Residue replacements in a nanobody against a YCII-related protein

The starting design was a 122-residue nanobody modelled against a YCII-related domain-containing protein from Actinomycetes. All structures and binding changes came from computational prediction, not measurement. Residues are numbered sequentially along each chain.

Target: MPFYLVRYAYTGDPAGRDAHRPEHKTYLAAAADRGLILGSGPFAAGEDPGAAMIYDAADRQDVVDVVEGDPFRKHGYVASYDITEWIPIVGPWAVAAVGGKS

Starting design: QVQLQESGGGLVQAGGSLRLSCAVSGSDIIIISAGWYRQAPGKQREFVASILSNGITSYRDSVKGRFTISRDNAKNTVYLQMNSLKPEDTAVYYCNAAISRRSNPNRVRMYWGQGTQVTVSS

Predicted complex (target, then binder):
Amino acid sequence: MPFYLVRYAYTGDPAGRDAHRPEHKTYLAAAADRGLILGSGPFAAGEDPGAAMIYDAADRQDVVDVVEGDPFRKHGYVASYDITEWIPIVGPWAVAAVGGKS
Amino acid sequence: QVQLQESGGGLVQAGGSLRLSCAVSGSDIIIISAGWYRQAPGKQREFVASILSNGITSYRDSVKGRFTISRDNAKNTVYLQMNSLKPEDTAVYYCNAAISRRSNPNRVRMYWGQGTQVTVSS
Repeated sequence: MPFYLVRYAYTGDPAGRDAHRPEHKTYLAAAADRGLILGSGPFAAGEDPGAAMIYDAADRQDVVDVVEGDPFRKHGYVASYDITEWIPIVGPWAVAAVGGKS
Repeated sequence: QVQLQESGGGLVQAGGSLRLSCAVSGSDIIIISAGWYRQAPGKQREFVASILSNGITSYRDSVKGRFTISRDNAKNTVYLQMNSLKPEDTAVYYCNAAISRRSNPNRVRMYWGQGTQVTVSS
């Protein structure tokens, strides 16, 4: 299936994100349990506030549906997001995308 | 430029009804999702209802059965029908939309309206 790189840009409300982080983590963990999200994490301190996620999904609409259900999106902490299909050439995800059917 | 304009707010007696509208303007836009949020004085903004482009809706538990969200894609307009209004529904109601442009479909941005006051008297 195609891989998608998703990037969030957050609003300037870290206290709001902290308050809803458990719900957000539970939501993403459920998507990961379904095999839709292969990795997720915030940008490091000092970067513009945001996060990156890697999806393994049938199409772009499946990615949109997960993003739009994210508690951070629903509570208004996401200012924008990007969805870009990418092709892993090197590393463990290249095995999953190209030849690995585990 | 994308703009969201709410209308339909006002003063209403408890048990009454209001219909909010949110007109989304802009050239070459795709509305991925739209929704309504509300904020009472001294409280955090809270989710009320949302509707996706595929028609899937979601509601805050306290408004289920009383409020109905809908959208008219031809007019780029989102509606919130509010029935059986209660004093605790008093708040500023904000429209929100997740929008991409056909020229850059990979980027989705969130837009907020300026808000419309709903006041429900007992």

The binder's CDR3 lay along a target strand, with Asn106, Val108 and Met110 making backbone hydrogen bonds to target Ile83, Tyr81 and Ala79, respectively. On the neighbouring helical surface, binder Ile32 and Leu52 rested against target Glu68, and binder Ser33 hydrogen-bonded to target Glu68 and Arg73. Binder framework residues Tyr37 and Phe47 met target Lys74. Each mutant was built from and compared with the best design so far, called the reference.

For mutant A97L, N106H, V108S, predicted affinity was far lower than for the reference. No reliable pose emerged. Binder Ala97 had lacked a steady contact, but Asn106 had hydrogen-bonded to target Arg60 and Val108 had leaned on target Tyr81. Serine offers less nonpolar surface and favors strands less than valine, which may have contributed.

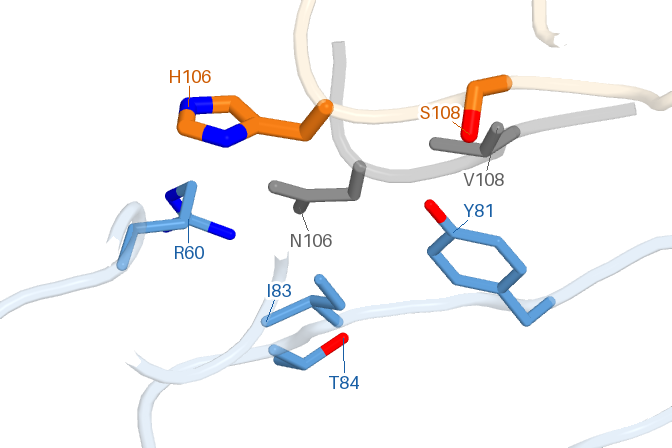
N106H and V108S overlaid on the reference pose near target Arg60, Tyr81 and Ile83, with old side chains gray, new ones orange and target residues blue. Dashes in these pictures mark polar contacts in a single prediction; a bond that most other predictions lack is treated as absent in the text.

Modelled binding of mutant N54Q, A97L, R107G seemed far weaker than that of the reference. Its placement was uncertain. Glycine removed the salt bridge from binder Arg107 to target Asp82 and probably loosened the pairing strand, though the other replacements could also have mattered.

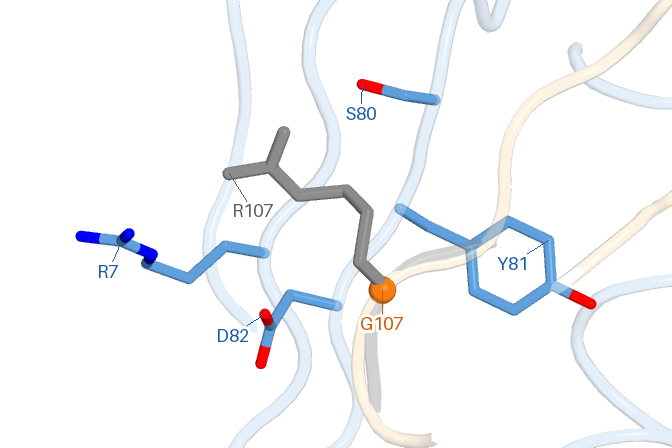
R107G near target Arg7, Ser80, Tyr81 and Asp82.

With I32K, L52H and V108W on the binder, predicted affinity decreased sharply. No dependable complex formed. Both aliphatic side chains against target Glu68 had become polar, and tryptophan may have crowded target Tyr81, but these effects could not be separated.

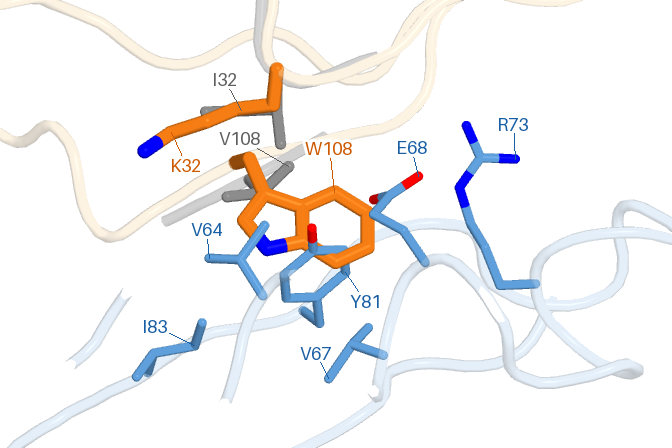
V108W and I32K overlaid on the reference pose near target Glu68 and Tyr81.

For mutant S100A, R101Y, M110N, computed affinity was far lower, and the pose was unresolved. Of the three original binder residues, only Met110 had steadily touched the target, at Arg73, Val78, Ala79 and Tyr81. Short, polar asparagine probably covered that patch poorly.

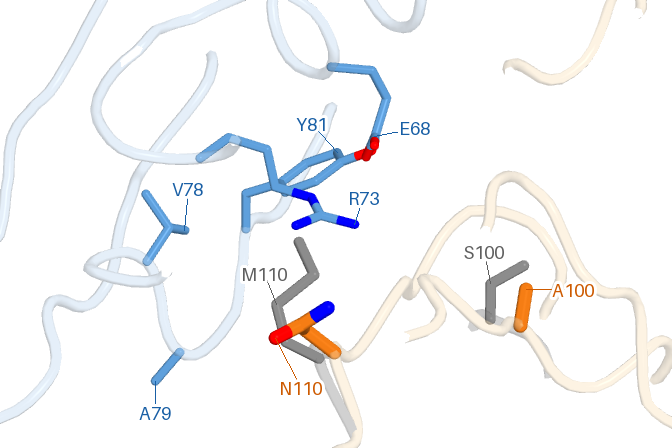
M110N and S100A overlaid on the reference pose near target Arg73, Val78, Ala79 and Tyr81.

Predicted binding of mutant I32V, N54R, R107P seemed stronger, and it became the reference. Binder Asn54 had only grazed target Asp65, whereas Arg54 formed salt bridges with target Asp59, Asp62 and Asp65 and lay against Gln61. Binder Val32 and Pro107 made only light contact, and the salt bridge to target Asp82 was gone. A positive charge facing the acidic patch plausibly outweighed that loss, although N54R was not tested alone.

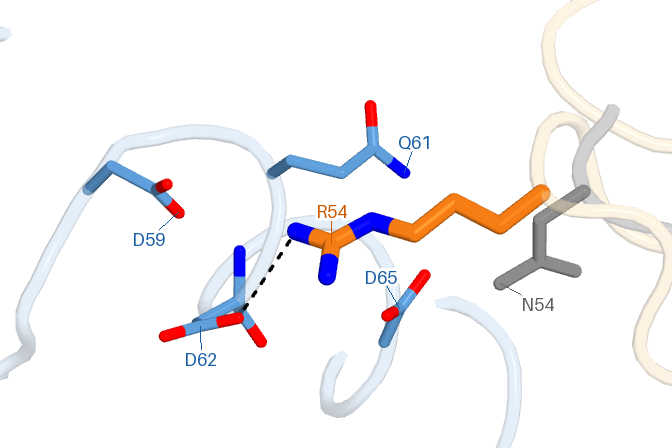
N54R near target Asp59, Gln61, Asp62 and Asp65.

With S33F, P105D and V108M, expected affinity fell far below the new reference, and the binder could not be placed reliably. Phenylalanine could not reproduce the side-chain hydrogen bonding of binder Ser33 at target Glu68 and Arg73. The other replacements altered the residues lying against target Arg60 and Tyr81.

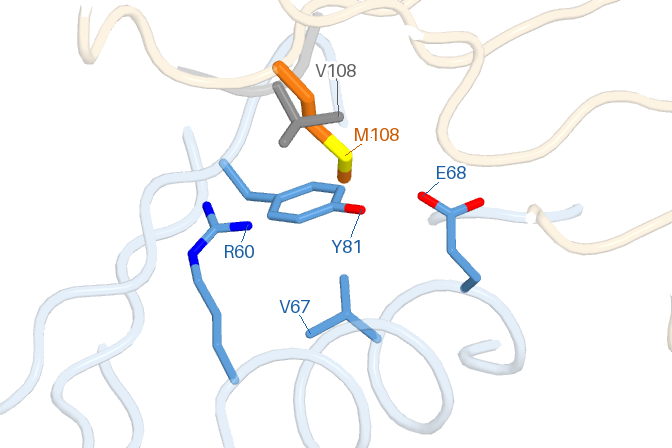
V108M overlaid on the reference pose near target Val67, Glu68 and Tyr81.

For mutant N96V, N106Q, R109K, predicted affinity was far lower, with no trustworthy pose. Binder Asn96 and Asn106 had hydrogen-bonded to target Arg73 and Arg60, respectively, and binder Arg109 had touched target Ser80. Removing one amide and extending the other may have disrupted both bonds.

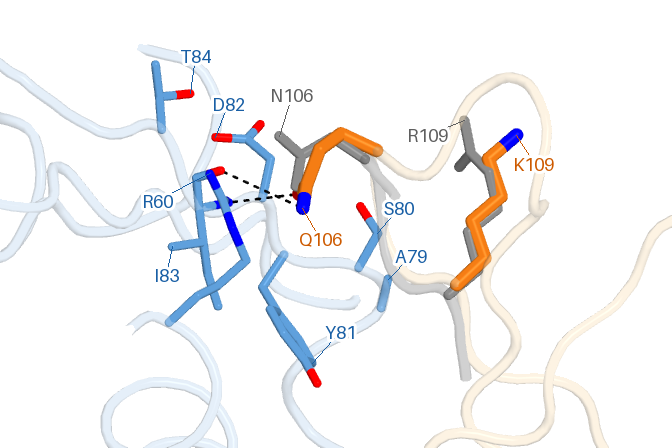
N106Q and R109K near target Arg60, Ser80, Asp82 and Ile83.

Computed binding of mutant L52N, P107W, M110Y seemed weaker than that of the reference. Binder Tyr110 kept the backbone pairing and added a hydrogen bond to target Glu68, while Trp107 settled against target Ser80 and Asp82. However, binder Asn52 only brushed target Asp65, where leucine had covered both Asp65 and Glu68, and binder Tyr37 lost its packing against target Lys74. These losses may have outweighed the added aromatic contacts.

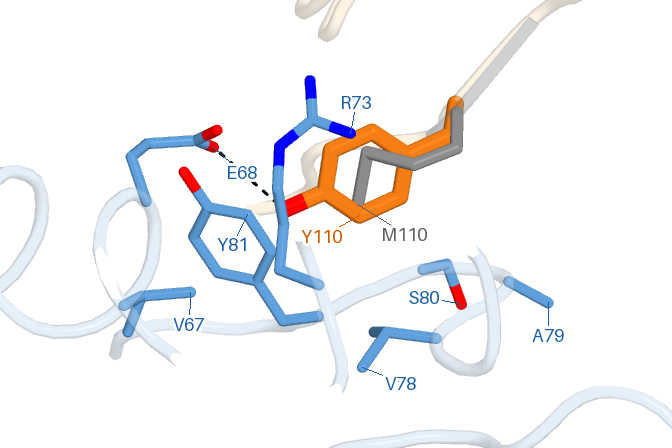
M110Y near target Glu68, Arg73, Val78 and Tyr81.

With S33T, L52K and R54Y, predicted affinity decreased relative to the reference. Binder Tyr54 still touched target Gln61 but could not form arginine's salt bridges, and Thr33 kept the hydrogen bond to target Glu68 while losing the one to Arg73. A new bond from binder Lys52 to the backbone of target Asp65 apparently did not compensate.

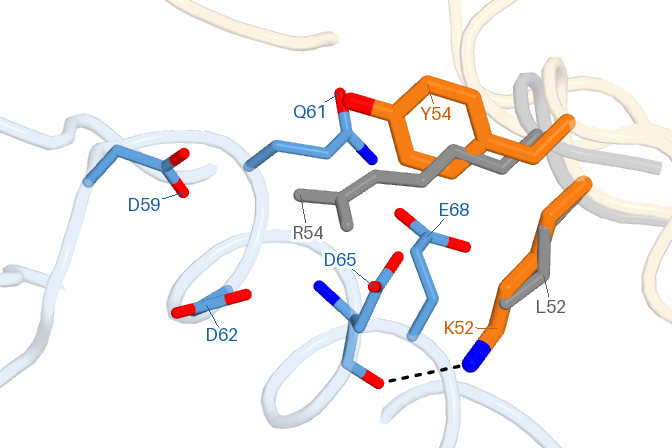
R54Y and L52K near target Gln61, Asp62, Asp65 and Glu68.

For mutant S58D, predicted affinity was higher, and the replacement was carried forward. Binder Ser58 had made no steady contact, whereas Asp58 formed a salt bridge with target Lys74. As the only replacement, it accounted for the gain, most likely by giving an opposite charge to a lysine already beside the binder's framework.

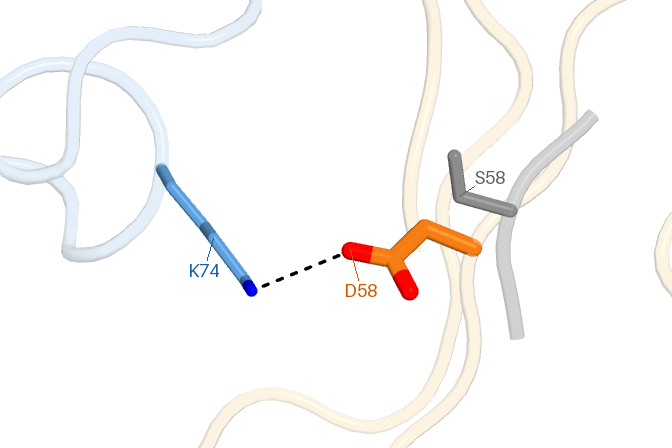
S58D near target Lys74.

Modelled binding of mutant V32T, R54N, P107N seemed weaker than that of the updated reference. At binder position 54, salt bridges to target Asp62 and Asp65 gave way to a hydrogen bond with Asp65, again suggesting that charge mattered there. Binder Thr32 also touched target Glu68 more lightly than valine had, and Asn106 lost its bond to target Arg60.

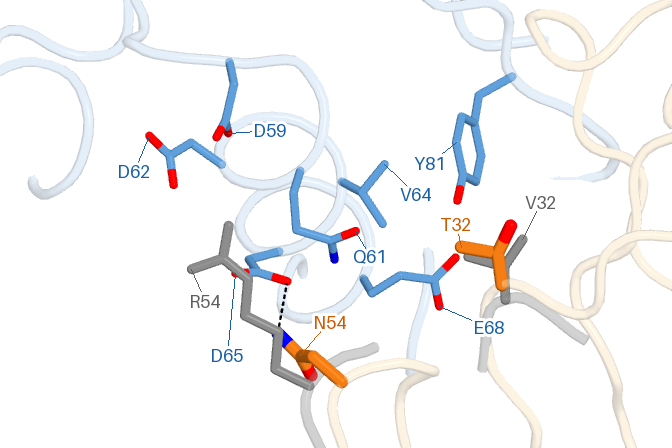
R54N and V32T near target Asp62, Asp65 and Glu68.

With R54H, P105D and V108F, computed affinity decreased greatly, and the binder took a different pose. Its His54 and Asp105 had no steady contacts, while Phe108 lay against target Tyr27, Ala30, Ala31 and Arg34 instead of pairing with Tyr81. Changing three contact points together probably destabilized the original arrangement.

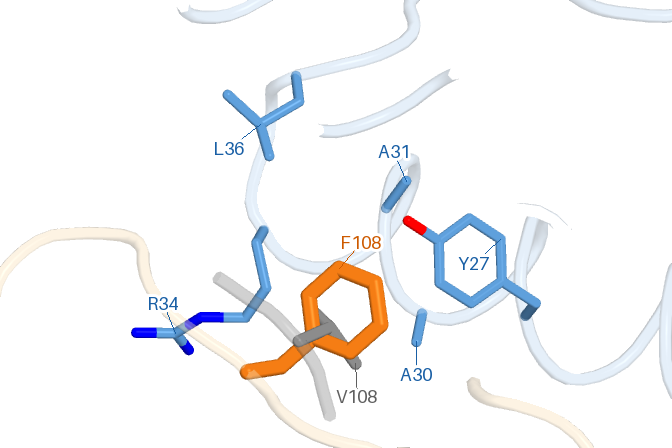
V108F near target Tyr27, Ala30, Ala31 and Arg34, with the reference binder overlaid on the mutant's pose.

For mutant L52R, S53W, A98M, predicted affinity was higher, and all three replacements entered the reference. Binder Ala98 had scarcely reached the target, whereas the longer Met98 lay against target Arg73 and Tyr81. Binder Arg52 kept the contact with target Glu68 and bonded to the backbone of Asp65. Binder Trp53 had no steady contact, giving up serine's bond to target Gln61, and Arg54 lost its salt bridge to target Asp62. The added packing and backbone bond may have outweighed these losses.

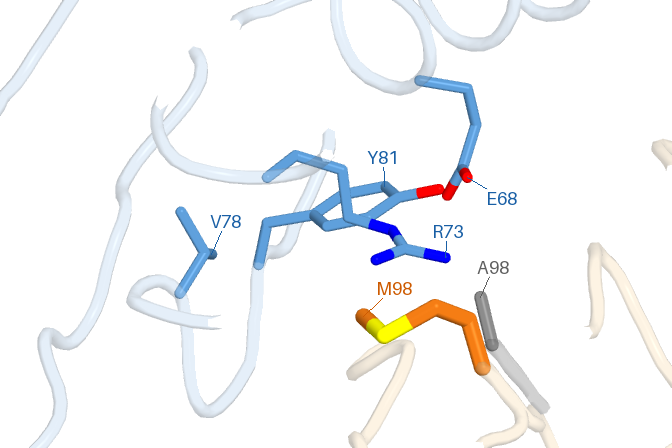
A98M near target Glu68, Arg73, Val78 and Tyr81.

Predicted binding of mutant M98Q seemed weaker than that of the new reference. Binder Gln98 still touched target Arg73 and even hydrogen-bonded to it, but methionine's contact with target Tyr81 disappeared, as did that between binder Tyr37 and target His75. Since the two side chains are similar in length, nonpolar packing appeared to be worth more here than a hydrogen bond.

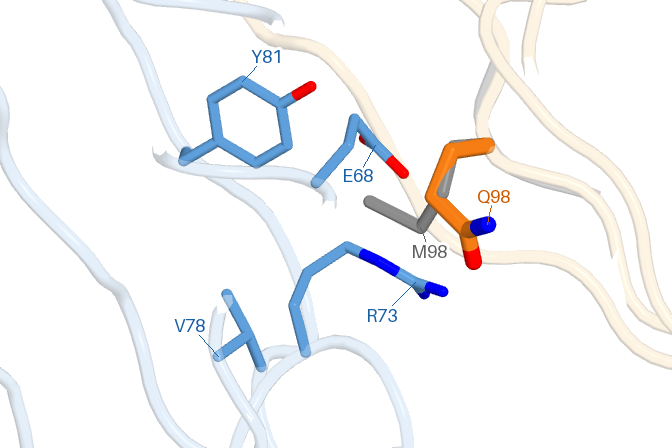
M98Q near target Glu68, Arg73, Val78 and Tyr81.

With N106G, P107D and M110N, expected affinity dropped steeply, leaving no credible pose. Glycine removed the side chain that had reached target Arg60, aspartate put a negative charge near target Asp82, and asparagine replaced the methionine against target Gly76 and Ala79. Any of these could have weakened the strand pairing.

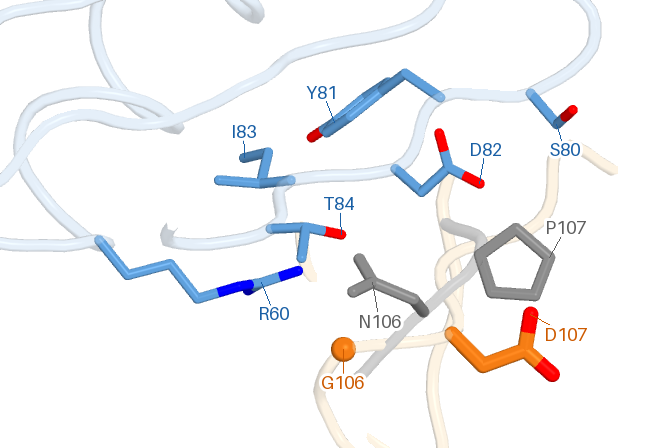
N106G and P107D overlaid on the reference pose near target Arg60, Asp82 and Ile83.

For mutant S33T, R52V, N106V, computed affinity was far lower, and the docking was unreliable. Valine side chains could not supply the hydrogen bonds that binder Arg52 had made to target Asp65 and Asn106 to target Arg60 and Ile83. Binder Thr33 may also have missed target Arg73, as it had earlier.

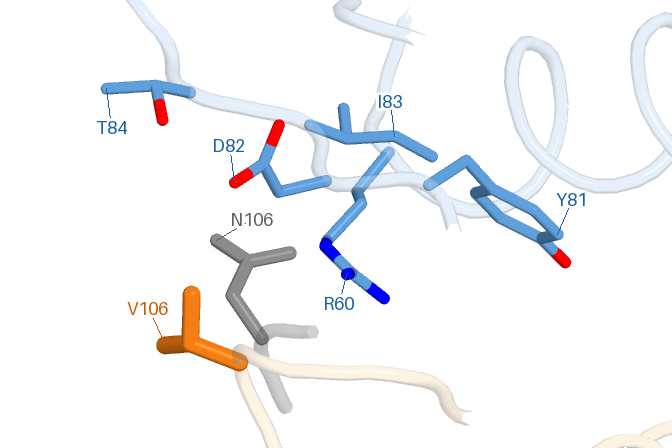
N106V overlaid on the reference pose near target Arg60, Asp82 and Ile83.

Modelled binding of mutant R54N, D58E, P105E seemed far weaker, with no settled pose. Binder Arg54 had rested against target Gln61, and Pro105 against target Arg60. The replacements made the binder more negative near an acidic helix, and the longer Glu58 may have fitted target Lys74 less well, but the cause remained open.

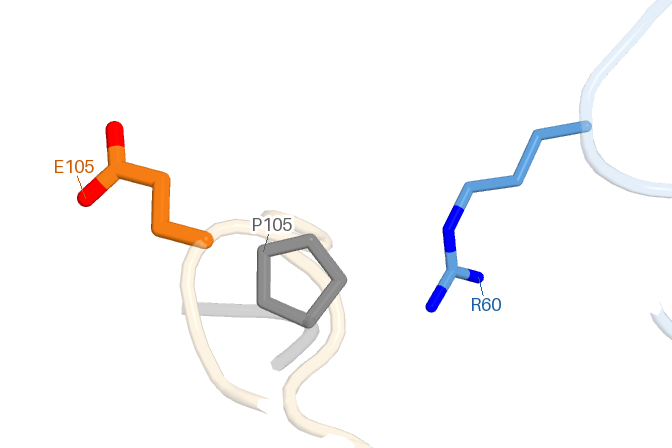
P105E near target Arg60.

With S33R, D58T and V108T, predicted affinity decreased sharply, and the binder's position was uncertain. Binder Thr58 lacked the charge to pair with target Lys74, and Thr108 put a hydroxyl beside target Tyr81. Arginine at binder position 33 probably brought both bulk and like charge close to target Arg73.

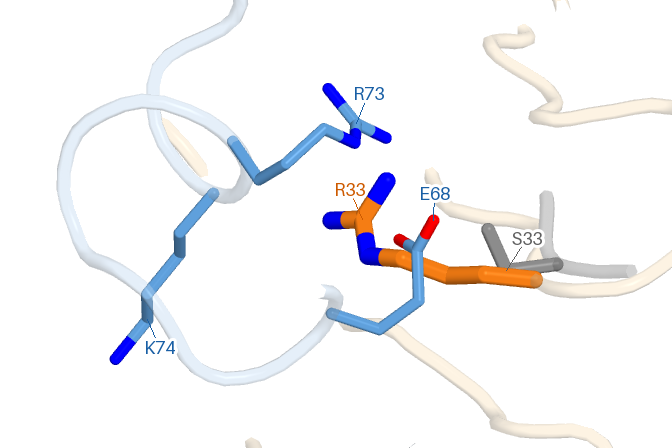
S33R near target Glu68, Arg73 and Lys74.

For mutant S33W, D58S, N106R, predicted affinity was far lower, with no convincing complex. The reversion at binder position 58 removed the salt bridge to target Lys74. Tryptophan was probably too large for serine's place by target Glu68 and Arg73, and binder Arg106 may have repelled target Arg60.

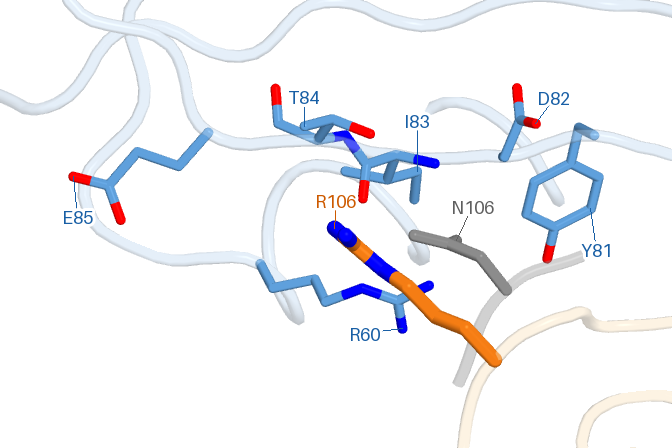
N106R overlaid on the reference pose near target Arg60, Asp82 and Ile83.

The best design overall carried I32V, L52R, S53W, N54R, S58D, A98M and R107P. Its interface was modelled with confidence, and its predicted binding was far stronger than that of the start.

Final design: QVQLQESGGGLVQAGGSLRLSCAVSGSDIIIVSAGWYRQAPGKQREFVASIRWRGITDYRDSVKGRFTISRDNAKNTVYLQMNSLKPEDTAVYYCNAMISRRSNPNPVRMYWGQGTQVTVSS

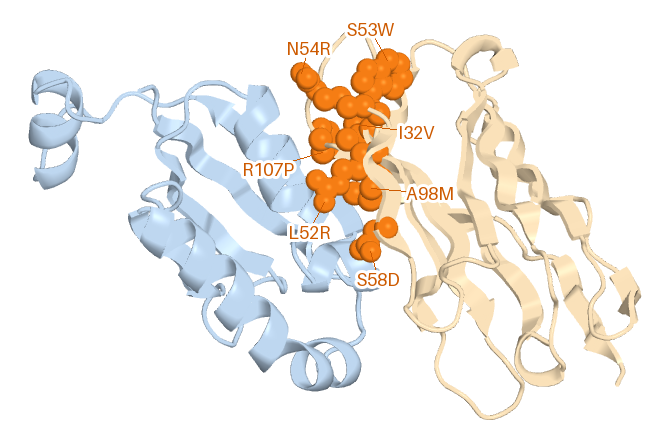
The final complex, with the target pale blue, the binder pale orange and side chains that differ from the start as orange spheres.

Taken together, the predictions favored a CDR3 paired with the target strand from Ala79 to Ile83. On the binder, this meant Pro105 and a short amide at 106 beside target Arg60, a compact hydrophobic residue at 108 against target Tyr81, and methionine at 110. Along the target helices, they favored an aliphatic residue at binder position 32, a small hydroxyl at 33 for target Glu68 and Arg73, and arginines at 52 and 54 facing the acidic surface, with framework Tyr37 and Phe47 by target Lys74. The clearest preferences, each isolated by a single replacement, were binder Asp58 opposite target Lys74 and nonpolar Met98 against target Arg73 and Tyr81.

The predictions disfavored mutants that enlarged binder Ser33, removed the charge at 54 or 58, or replaced Pro105, Asn106, Val108 or Met110. Those replacements always came with others, so they marked positions to treat cautiously rather than proven individual requirements.